# Design review of a nanobody against a Larkinella lipocalin-like protein

The target, a lipocalin-like protein from Larkinella: MKKVLIFLFALVTLAACKKDTEKAEEVTPKDPAAAIAGAYNVTSFSYEVNGESVVTYNKLPVTEDGVTVSAIANIEKTSEGKVSLVLLLKATGEQDQELDLGEYVAKADGSDYGIYSENGSQLAEIKSGKLDFQASGTSDGETVEIRFTGKK

The starting nanobody, numbered sequentially along its chain: EVQLVESGGGLVQPGGSLRLSCAASGFTFSIILMSWVRQAPGKGLEWIGRIFLGIATNYNPSLKSLVTISRDNSKNTLYLQMNSLRAEDTATYYCATLALEGPGFKIMTYWGQGTTVTVSS

Modelled complex:
Amino acid sequence: MKKVLIFLFALVTLAACKKDTEKAEEVTPKDPAAAIAGAYNVTSFSYEVNGESVVTYNKLPVTEDGVTVSAIANIEKTSEGKVSLVLLLKATGEQDQELDLGEYVAKADGSDYGIYSENGSQLAEIKSGKLDFQASGTSDGETVEIRFTGKK
Amino acid sequence: EVQLVESGGGLVQPGGSLRLSCAASGFTFSIILMSWVRQAPGKGLEWIGRIFLGIATNYNPSLKSLVTISRDNSKNTLYLQMNSLRAEDTATYYCATLALEGPGFKIMTYWGQGTTVTVSS
Repeated sequence: MKKVLIFLFALVTLAACKKDTEKAEEVTPKDPAAAIAGAYNVTSFSYEVNGESVVTYNKLPVTEDGVTVSAIANIEKTSEGKVSLVLLLKATGEQDQELDLGEYVAKADGSDYGIYSENGSQLAEIKSGKLDFQASGTSDGETVEIRFTGKK
Repeated sequence: EVQLVESGGGLVQPGGSLRLSCAASGFTFSIILMSWVRQAPGKGLEWIGRIFLGIATNYNPSLKSLVTISRDNSKNTLYLQMNSLRAEDTATYYCATLALEGPGFKIMTYWGQGTTVTVSS
């Protein structure tokens, strides 16, 4: 028969894989978590408290006075449809700083993707490999907002 | 259990210097922001300054010339260096953190018990 289908059947439909999965012959959508996982080079970053900038990098990486500042947003699949997001900030001569932003739900939106909290609020979108993240929270009357963009 | 413990307070003469420490422990998620806040007797809270991830520091403009905030990430300890102290700097000094708590972008603020600084001749 047609050898062109060998890997398609090996990946998607193998009859053994279908025993308990009645929909196995239908091409299922790719797991959104797997689709978006990877390292994104951060291209902008901002952090605000009550609307006032604490840190703003309109472009990353940036070099000033011999110090290069850069960042990576690491998205890792933790389970089906779930990802963790860790922001790694780097500066010449300094130890890397990690910000663990936690675990989120990944969902497809057509050819694009979104990252959502458990309560359904959208914190990020990924369009054509470009990540746009924005999250805010309020505690004791202080509102914190973190925003960054990145690309694979 | 989340704990913030301030130390280093005490009696100091006008013009003197003092370094306060805040040791943070028991956090299971990232600490986003660490802050120093003070309360003089009979007064409201006055924000001193904050540090984001050990890399960006923001100060109350009226106090900027008197204080320096730093953080030792290896010990998870926040410091407040105060110089040229005056009687009006007499206050209880609190450490506060803003941390992610639980799944999602949920933030919580934690406060220490405070350490008292008295500037008196």

All structures and binding outcomes here were computed predictions, and none was measured experimentally.

## 1. Position 52

Introduced into the starting nanobody, the first template, phenylalanine 52 to methionine produced a predicted loss in binding. Phe52 in CDR2 had rested against target Phe45 and Tyr47, and the variant could not be placed reliably. A flexible methionine was probably a poor stand-in for a flat ring beside these aromatics.

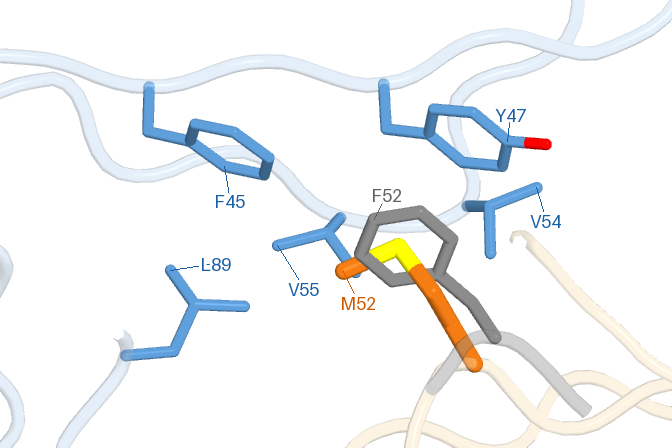
Phenylalanine 52 (gray) to methionine (orange), with target Phe45, Tyr47 and Val55 in blue. Each close-up shows one of several predicted models, with close polar atoms joined by dashes; the text follows the consensus of the predictions, so the two can differ.

## 2. Positions 53 and 109

Leucine 53 to phenylalanine with threonine 109 to leucine was predicted to leave the binder holding the target less tightly. Leu53 in CDR2 had touched target Leu99, while Thr109 in CDR3 had hydrogen-bonded to target Ser139 and touched Asp140. No dependable pose emerged, and either the added bulk or the missing hydroxyl could have been responsible.

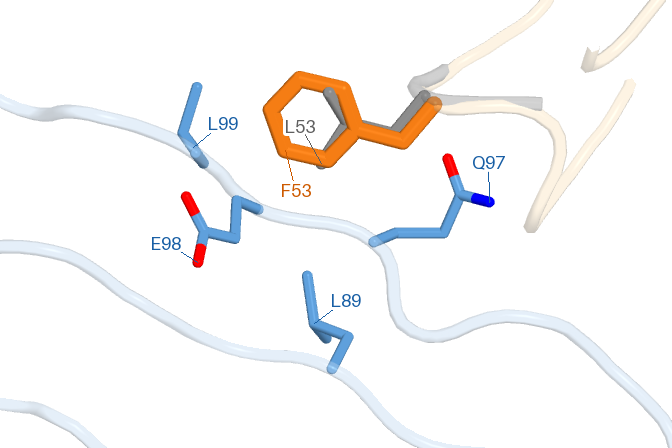
Leucine 53 to phenylalanine, overlaid on the template's pose, with target Gln97 and Leu99.

## 3. Positions 56 and 107

With alanine 56 to methionine and isoleucine 107 to serine engineered in, the binder was modelled as a far looser partner. Ala56 in CDR2 had grazed target Val54 and Val55, and Ile107 in CDR3 had covered target Gly137 and Val144. The variant had no clear placement. Serine may have left that nonpolar patch uncovered, or methionine may have crowded the valines.

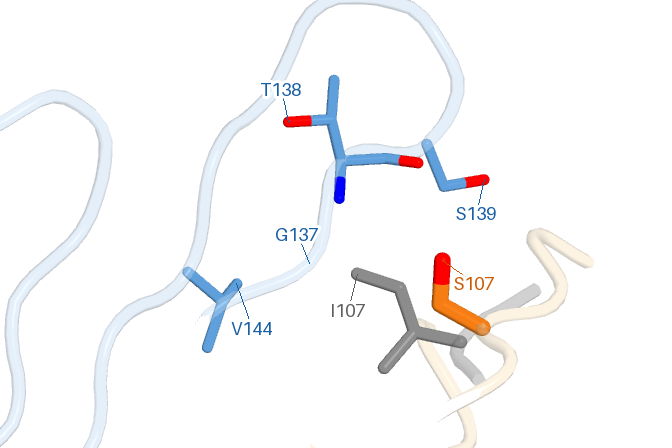
Isoleucine 107 to serine, overlaid on the template's pose, with target Gly137 and Val144.

## 4. Positions 54 and 108

The complex bearing glycine 54 to asparagine and methionine 108 to lysine was predicted to be tighter than with the template. Asn54 in CDR2 brushed target Glu94 and Gln97, where glycine had made no lasting contact. Lys108 in CDR3 only skimmed target Ser139, as methionine had, and binder Ser30 gained packing against target Asp100. A positive charge may have suited this acidic site, but neither substitution was tested alone. This variant became the template.

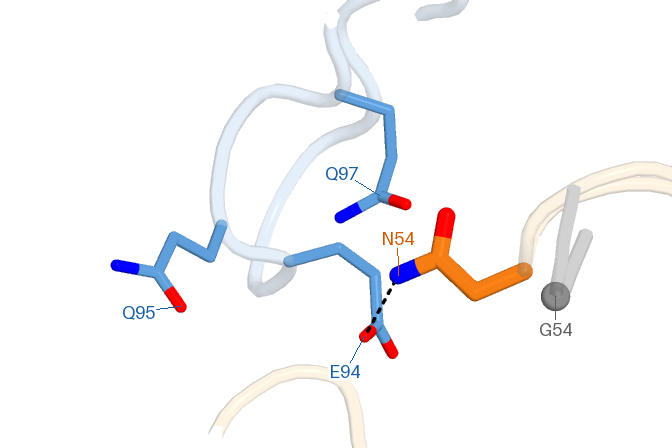
Glycine 54 to asparagine, with target Glu94, Gln95 and Gln97.

## 5. Positions 53 and 108

Leucine 53 to isoleucine with lysine 108 to glutamate was computed to be affinity-reducing. Binder Leu53 had lain against target Gln97 and binder Lys108 near target Ser139, but neither replacement held a contact. The pose shifted, parting binder Ser30 from its packing on target Asp100, and binder Ile107 from target Thr138 and Ser139. Altered branching or repulsion from the acidic surface could have contributed.

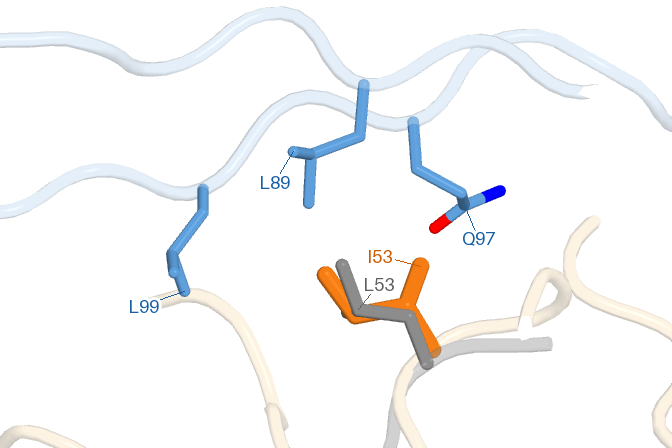
Leucine 53 to isoleucine, with target Leu89, Gln97 and Leu99.

## 6. Positions 50 and 109

Introduced into the template, arginine 50 to leucine and threonine 109 to histidine produced a loss in predicted binding. Leu50 in CDR2 sat against target Val54, which arginine had only grazed, and binder His109 still hydrogen-bonded to target Ser139. Contacts formed elsewhere, including binder Leu98 with target Tyr47, but binder Ile32 and Phe52 both lost their packing on that tyrosine. Those losses may have outweighed the gains.

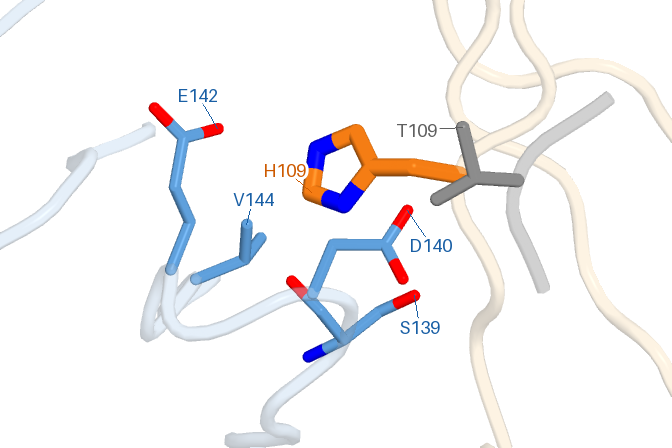
Threonine 109 to histidine, with target Ser139 and Asp140.

## 7. Positions 98 and 105

Leucine 98 to phenylalanine with phenylalanine 105 to tyrosine was expected to leave the binder attached far less tightly. In CDR3, Leu98 had lightly touched target Tyr47 and Val144, while Phe105 had nestled among target Leu123, Ala135, Ser136, Gly137 and Ile146. No reliable pose remained. Burying a hydroxyl in that largely nonpolar patch may have been costly, as may the extra bulk at 98.

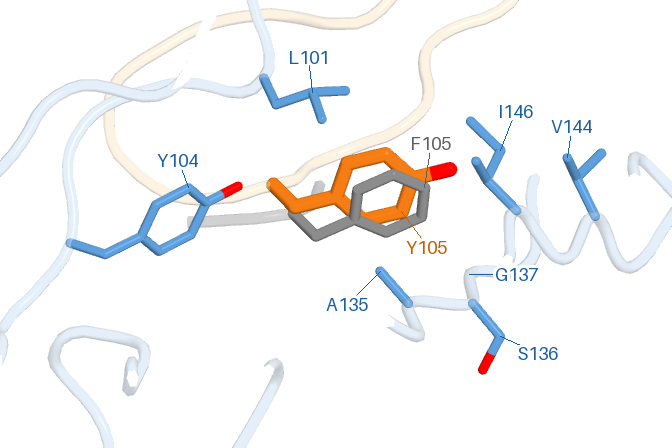
Phenylalanine 105 to tyrosine, with target Leu101, Ala135 and Ile146.

## 8. Positions 98 and 104

The complex carrying leucine 98 to alanine and glycine 104 to histidine was modelled as looser than the template's. Binder Ala98 lost leucine's light contacts. Gly104 in CDR3 had skirted target Leu101, Glu103 and Tyr104, whereas His104 met target Val67 and Ala91 and made a backbone hydrogen bond to target Tyr57. These contacts belonged to a different pose, suggesting that the original fit had been disrupted.

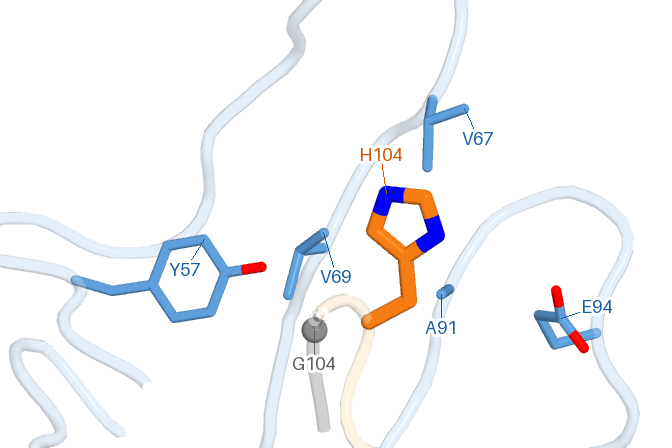
Glycine 104 to histidine, with the template overlaid on the new pose near target Tyr57, Val67 and Ala91.

## 9. Positions 58 and 98

Asparagine 58 to aspartate with leucine 98 to aspartate was predicted to be roughly affinity-neutral. Asp58 in CDR2 made fuller contact with target Val54, but binder Asp98 brought a like charge near target Glu142, and binder Ser30 and Ile107 lost some packing. The effects may have offset each other, and the template was kept.

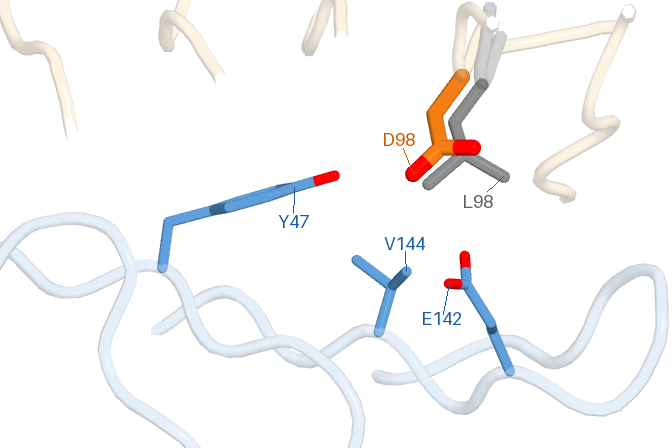
Leucine 98 to aspartate, with target Tyr47, Glu142 and Val144.

## 10. Positions 103 and 104

In the template, proline 103 to glutamine and glycine 104 to isoleucine produced a large predicted loss in binding. These CDR3 residues had made only glancing contacts, the proline with target Glu118 and the glycine with target Leu101, Glu103 and Tyr104. The variant's placement was uncertain. Proline and glycine both have unusual backbone preferences, so the loop may have lost its shape.

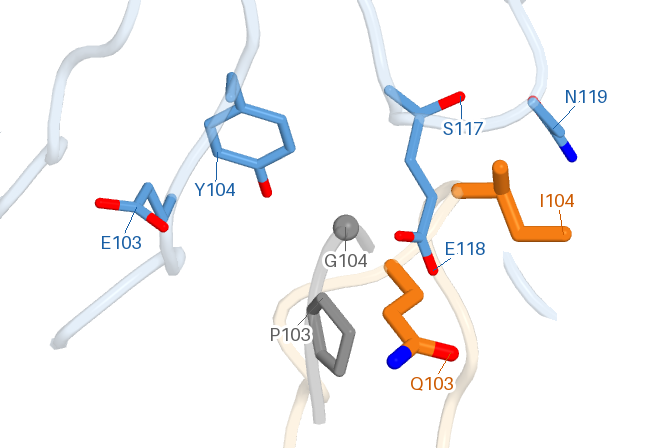
Proline 103 to glutamine and glycine 104 to isoleucine, overlaid on the template's pose, with target Glu103, Tyr104 and Glu118.

## 11. Position 106

Lysine 106 to proline was predicted to leave the binder gripping the target far less tightly. Binder Lys106 had made no persistent contact, yet the variant found no convincing pose. Proline restricts the backbone and removes its amide hydrogen, which may have misaligned the neighbouring CDR3 residues Phe105 and Ile107.

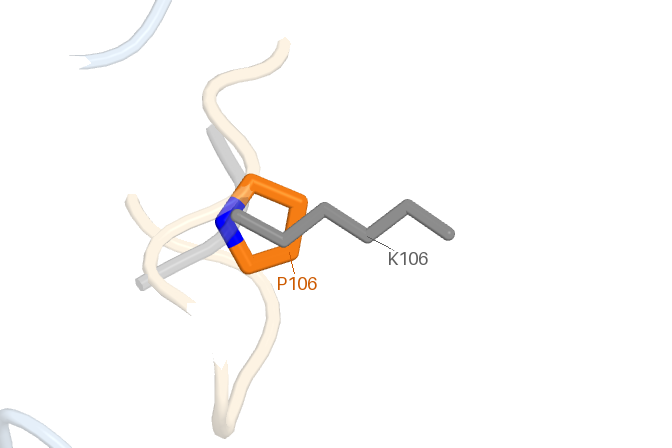
Lysine 106 to proline, with no target residue close enough to be drawn.

## 12. Positions 105 and 107

With phenylalanine 105 to valine and isoleucine 107 to glutamate built in, the binder was computed to be a much looser partner. Binder Phe105 had occupied the patch around target Ala135 and Ile146, and binder Ile107 had lain along target Gly137 to Ser139 and Val144. No trustworthy pose survived, plausibly because one hydrophobic anchor shrank while the other became charged.

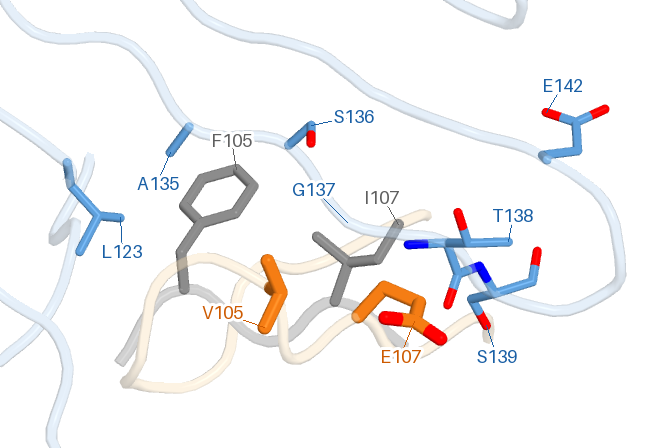
Phenylalanine 105 to valine and isoleucine 107 to glutamate, overlaid on the template's pose, with target Leu123, Ala135 and Gly137.

## 13. Position 100

The complex bearing leucine 100 to tyrosine was predicted to be about as tight as the template's. Tyr100 in CDR3 kept leucine's contact with target Leu101 and also reached Leu99. Binder Ser30, however, exchanged its contacts with target Leu99 and Asp100 for a hydrogen bond to the backbone of target Glu98. The ring apparently just redistributed contacts, and it was not carried forward.

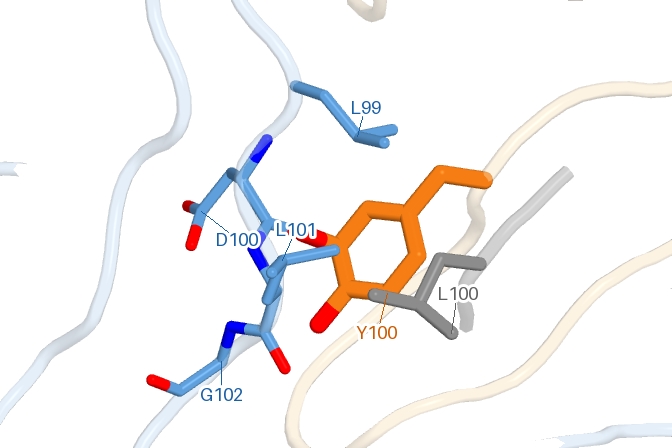
Leucine 100 to tyrosine, with target Leu99 and Leu101.

## 14. Position 104

Glycine 104 to isoleucine was computed to be strongly affinity-reducing. The glycine had fitted beside target Leu101, Glu103 and Tyr104, and isoleucine alone sufficed to leave the pose unresolved. Together with variants 8 and 10, this suggested that the position needed glycine's small size or backbone freedom.

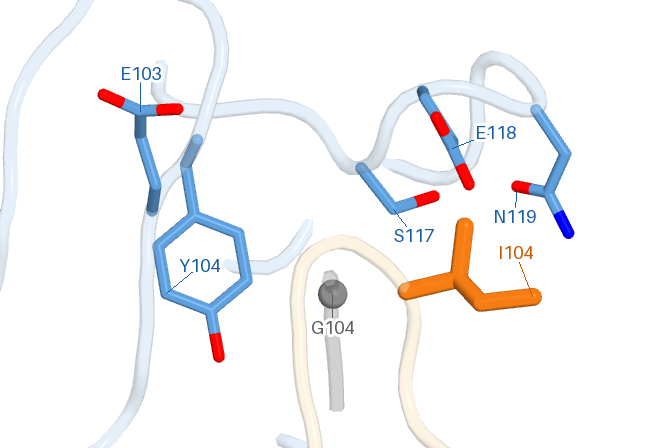
Glycine 104 to isoleucine, overlaid on the template's pose, with target Glu103 and Tyr104.

## 15. Position 34

Introduced into the template, methionine 34 to glutamate produced a predicted gain in binding. Neither residue at this CDR1 position steadily touched the target, so direct contacts did not explain it. Binder Phe52 gained contact with target Leu89 and Leu99, binder Ile32 traded packing on target Tyr47 for a backbone hydrogen bond, and binder Ser30 left target Leu99. The effect may have passed through loop positioning. This variant became the template.

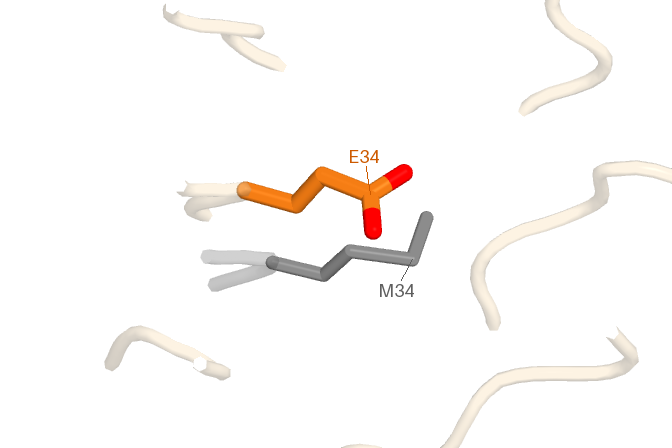
Methionine 34 to glutamate, with no target residue near enough to be shown.

## 16. Positions 30 and 56

Serine 30 to aspartate with alanine 56 to serine was expected to leave the binder bound much less tightly. Asp30 in CDR1 kept the hydrogen bond to the backbone of target Asp100 but packed against Leu99 instead, and binder Ser56 still grazed target Val54 and Val55. The pose shifted, with binder Arg50 moving from target Val49 to Val54 and binder Ile32 losing its hydrogen bond to target Tyr47. Repulsion between the aspartates was possible, though the contacts did not clearly explain so large a loss.

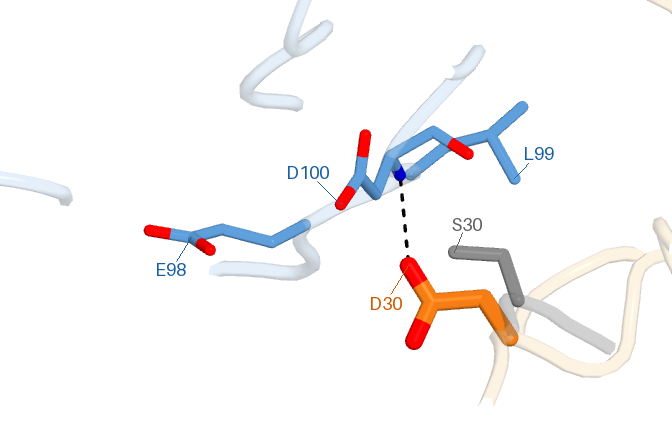
Serine 30 to aspartate, with target Glu98, Leu99 and Asp100.

## 17. Positions 33 and 103

With leucine 33 to glutamine and proline 103 to glycine engineered in, the binder was modelled as a far tighter partner. Leu33 in CDR1 had simply leaned on target Tyr47, whereas Gln33 hydrogen-bonded to target Tyr47 and Glu142. Binder Pro103 had rested on target Glu118, while Gly103 lightly touched target Glu103. Binder Ile32 returned to packing against target Tyr47. The amide plausibly suited the hydroxyl and carboxylate, and glycine may have relaxed CDR3, but their contributions were not separated. Both were kept.

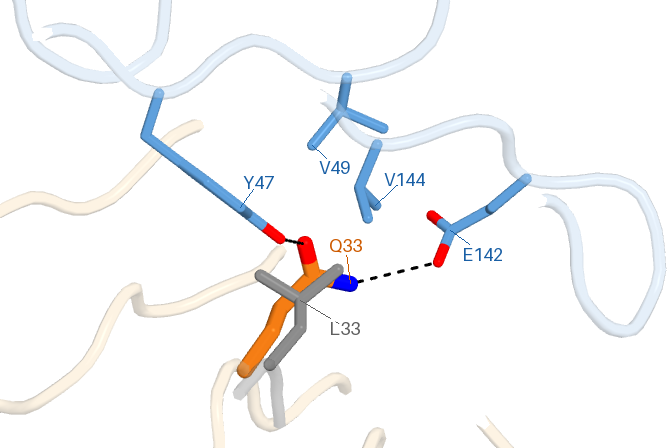
Leucine 33 to glutamine, with target Tyr47 and Glu142.

## The resulting design and the target's preferences

Variant 17 was the best design, predicted to bind far better than the start. It carried leucine 33 to glutamine, methionine 34 to glutamate, glycine 54 to asparagine, proline 103 to glycine and methionine 108 to lysine, and its interface was modelled with confidence.

Its sequence: EVQLVESGGGLVQPGGSLRLSCAASGFTFSIIQESWVRQAPGKGLEWIGRIFLNIATNYNPSLKSLVTISRDNSKNTLYLQMNSLRAEDTATYYCATLALEGGGFKIKTYWGQGTTVTVSS

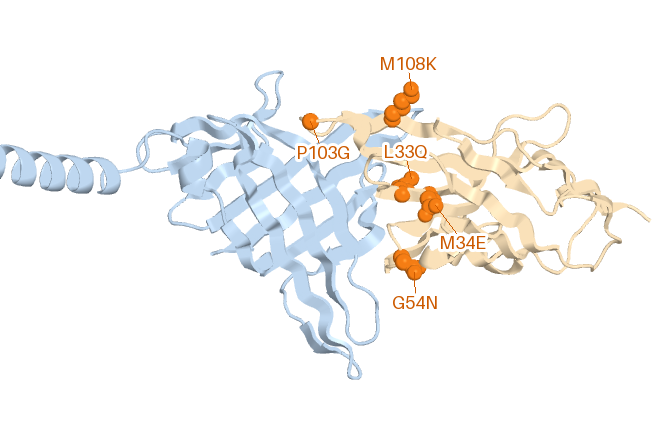
The whole final complex, with the target pale blue, the binder pale orange and side chains that differ from the start as orange spheres.

The predictions favored hydrophobic anchors on the target's strands: an aromatic Phe52 against target Phe45, Tyr47 and Val55, Phe105 against target Leu101, Ala135, Val144 and Ile146, and an aliphatic Ile107 along target Gly137 to Ser139. Of these, only position 52 was tested alone.

Around them, the favored design used polar side chains. The binder's Gln33 amide bonded to target Tyr47 and Glu142, and its Arg50 formed a salt bridge with that glutamate. Its Ser30, Thr109 and framework Trp111 hydrogen-bonded to the target's Asp100 backbone, Ser139 and Asp140, respectively. The predictions also favored binder Glu34, apparently indirectly, and binder Gly104, whose backbone paired with that of target Glu103.

They argued most directly against methionine at binder position 52, bulk at 104 and proline at 106. Paired substitutions also cautioned against replacing Phe105, making 107 polar, or placing acidic residues at 30 or 108.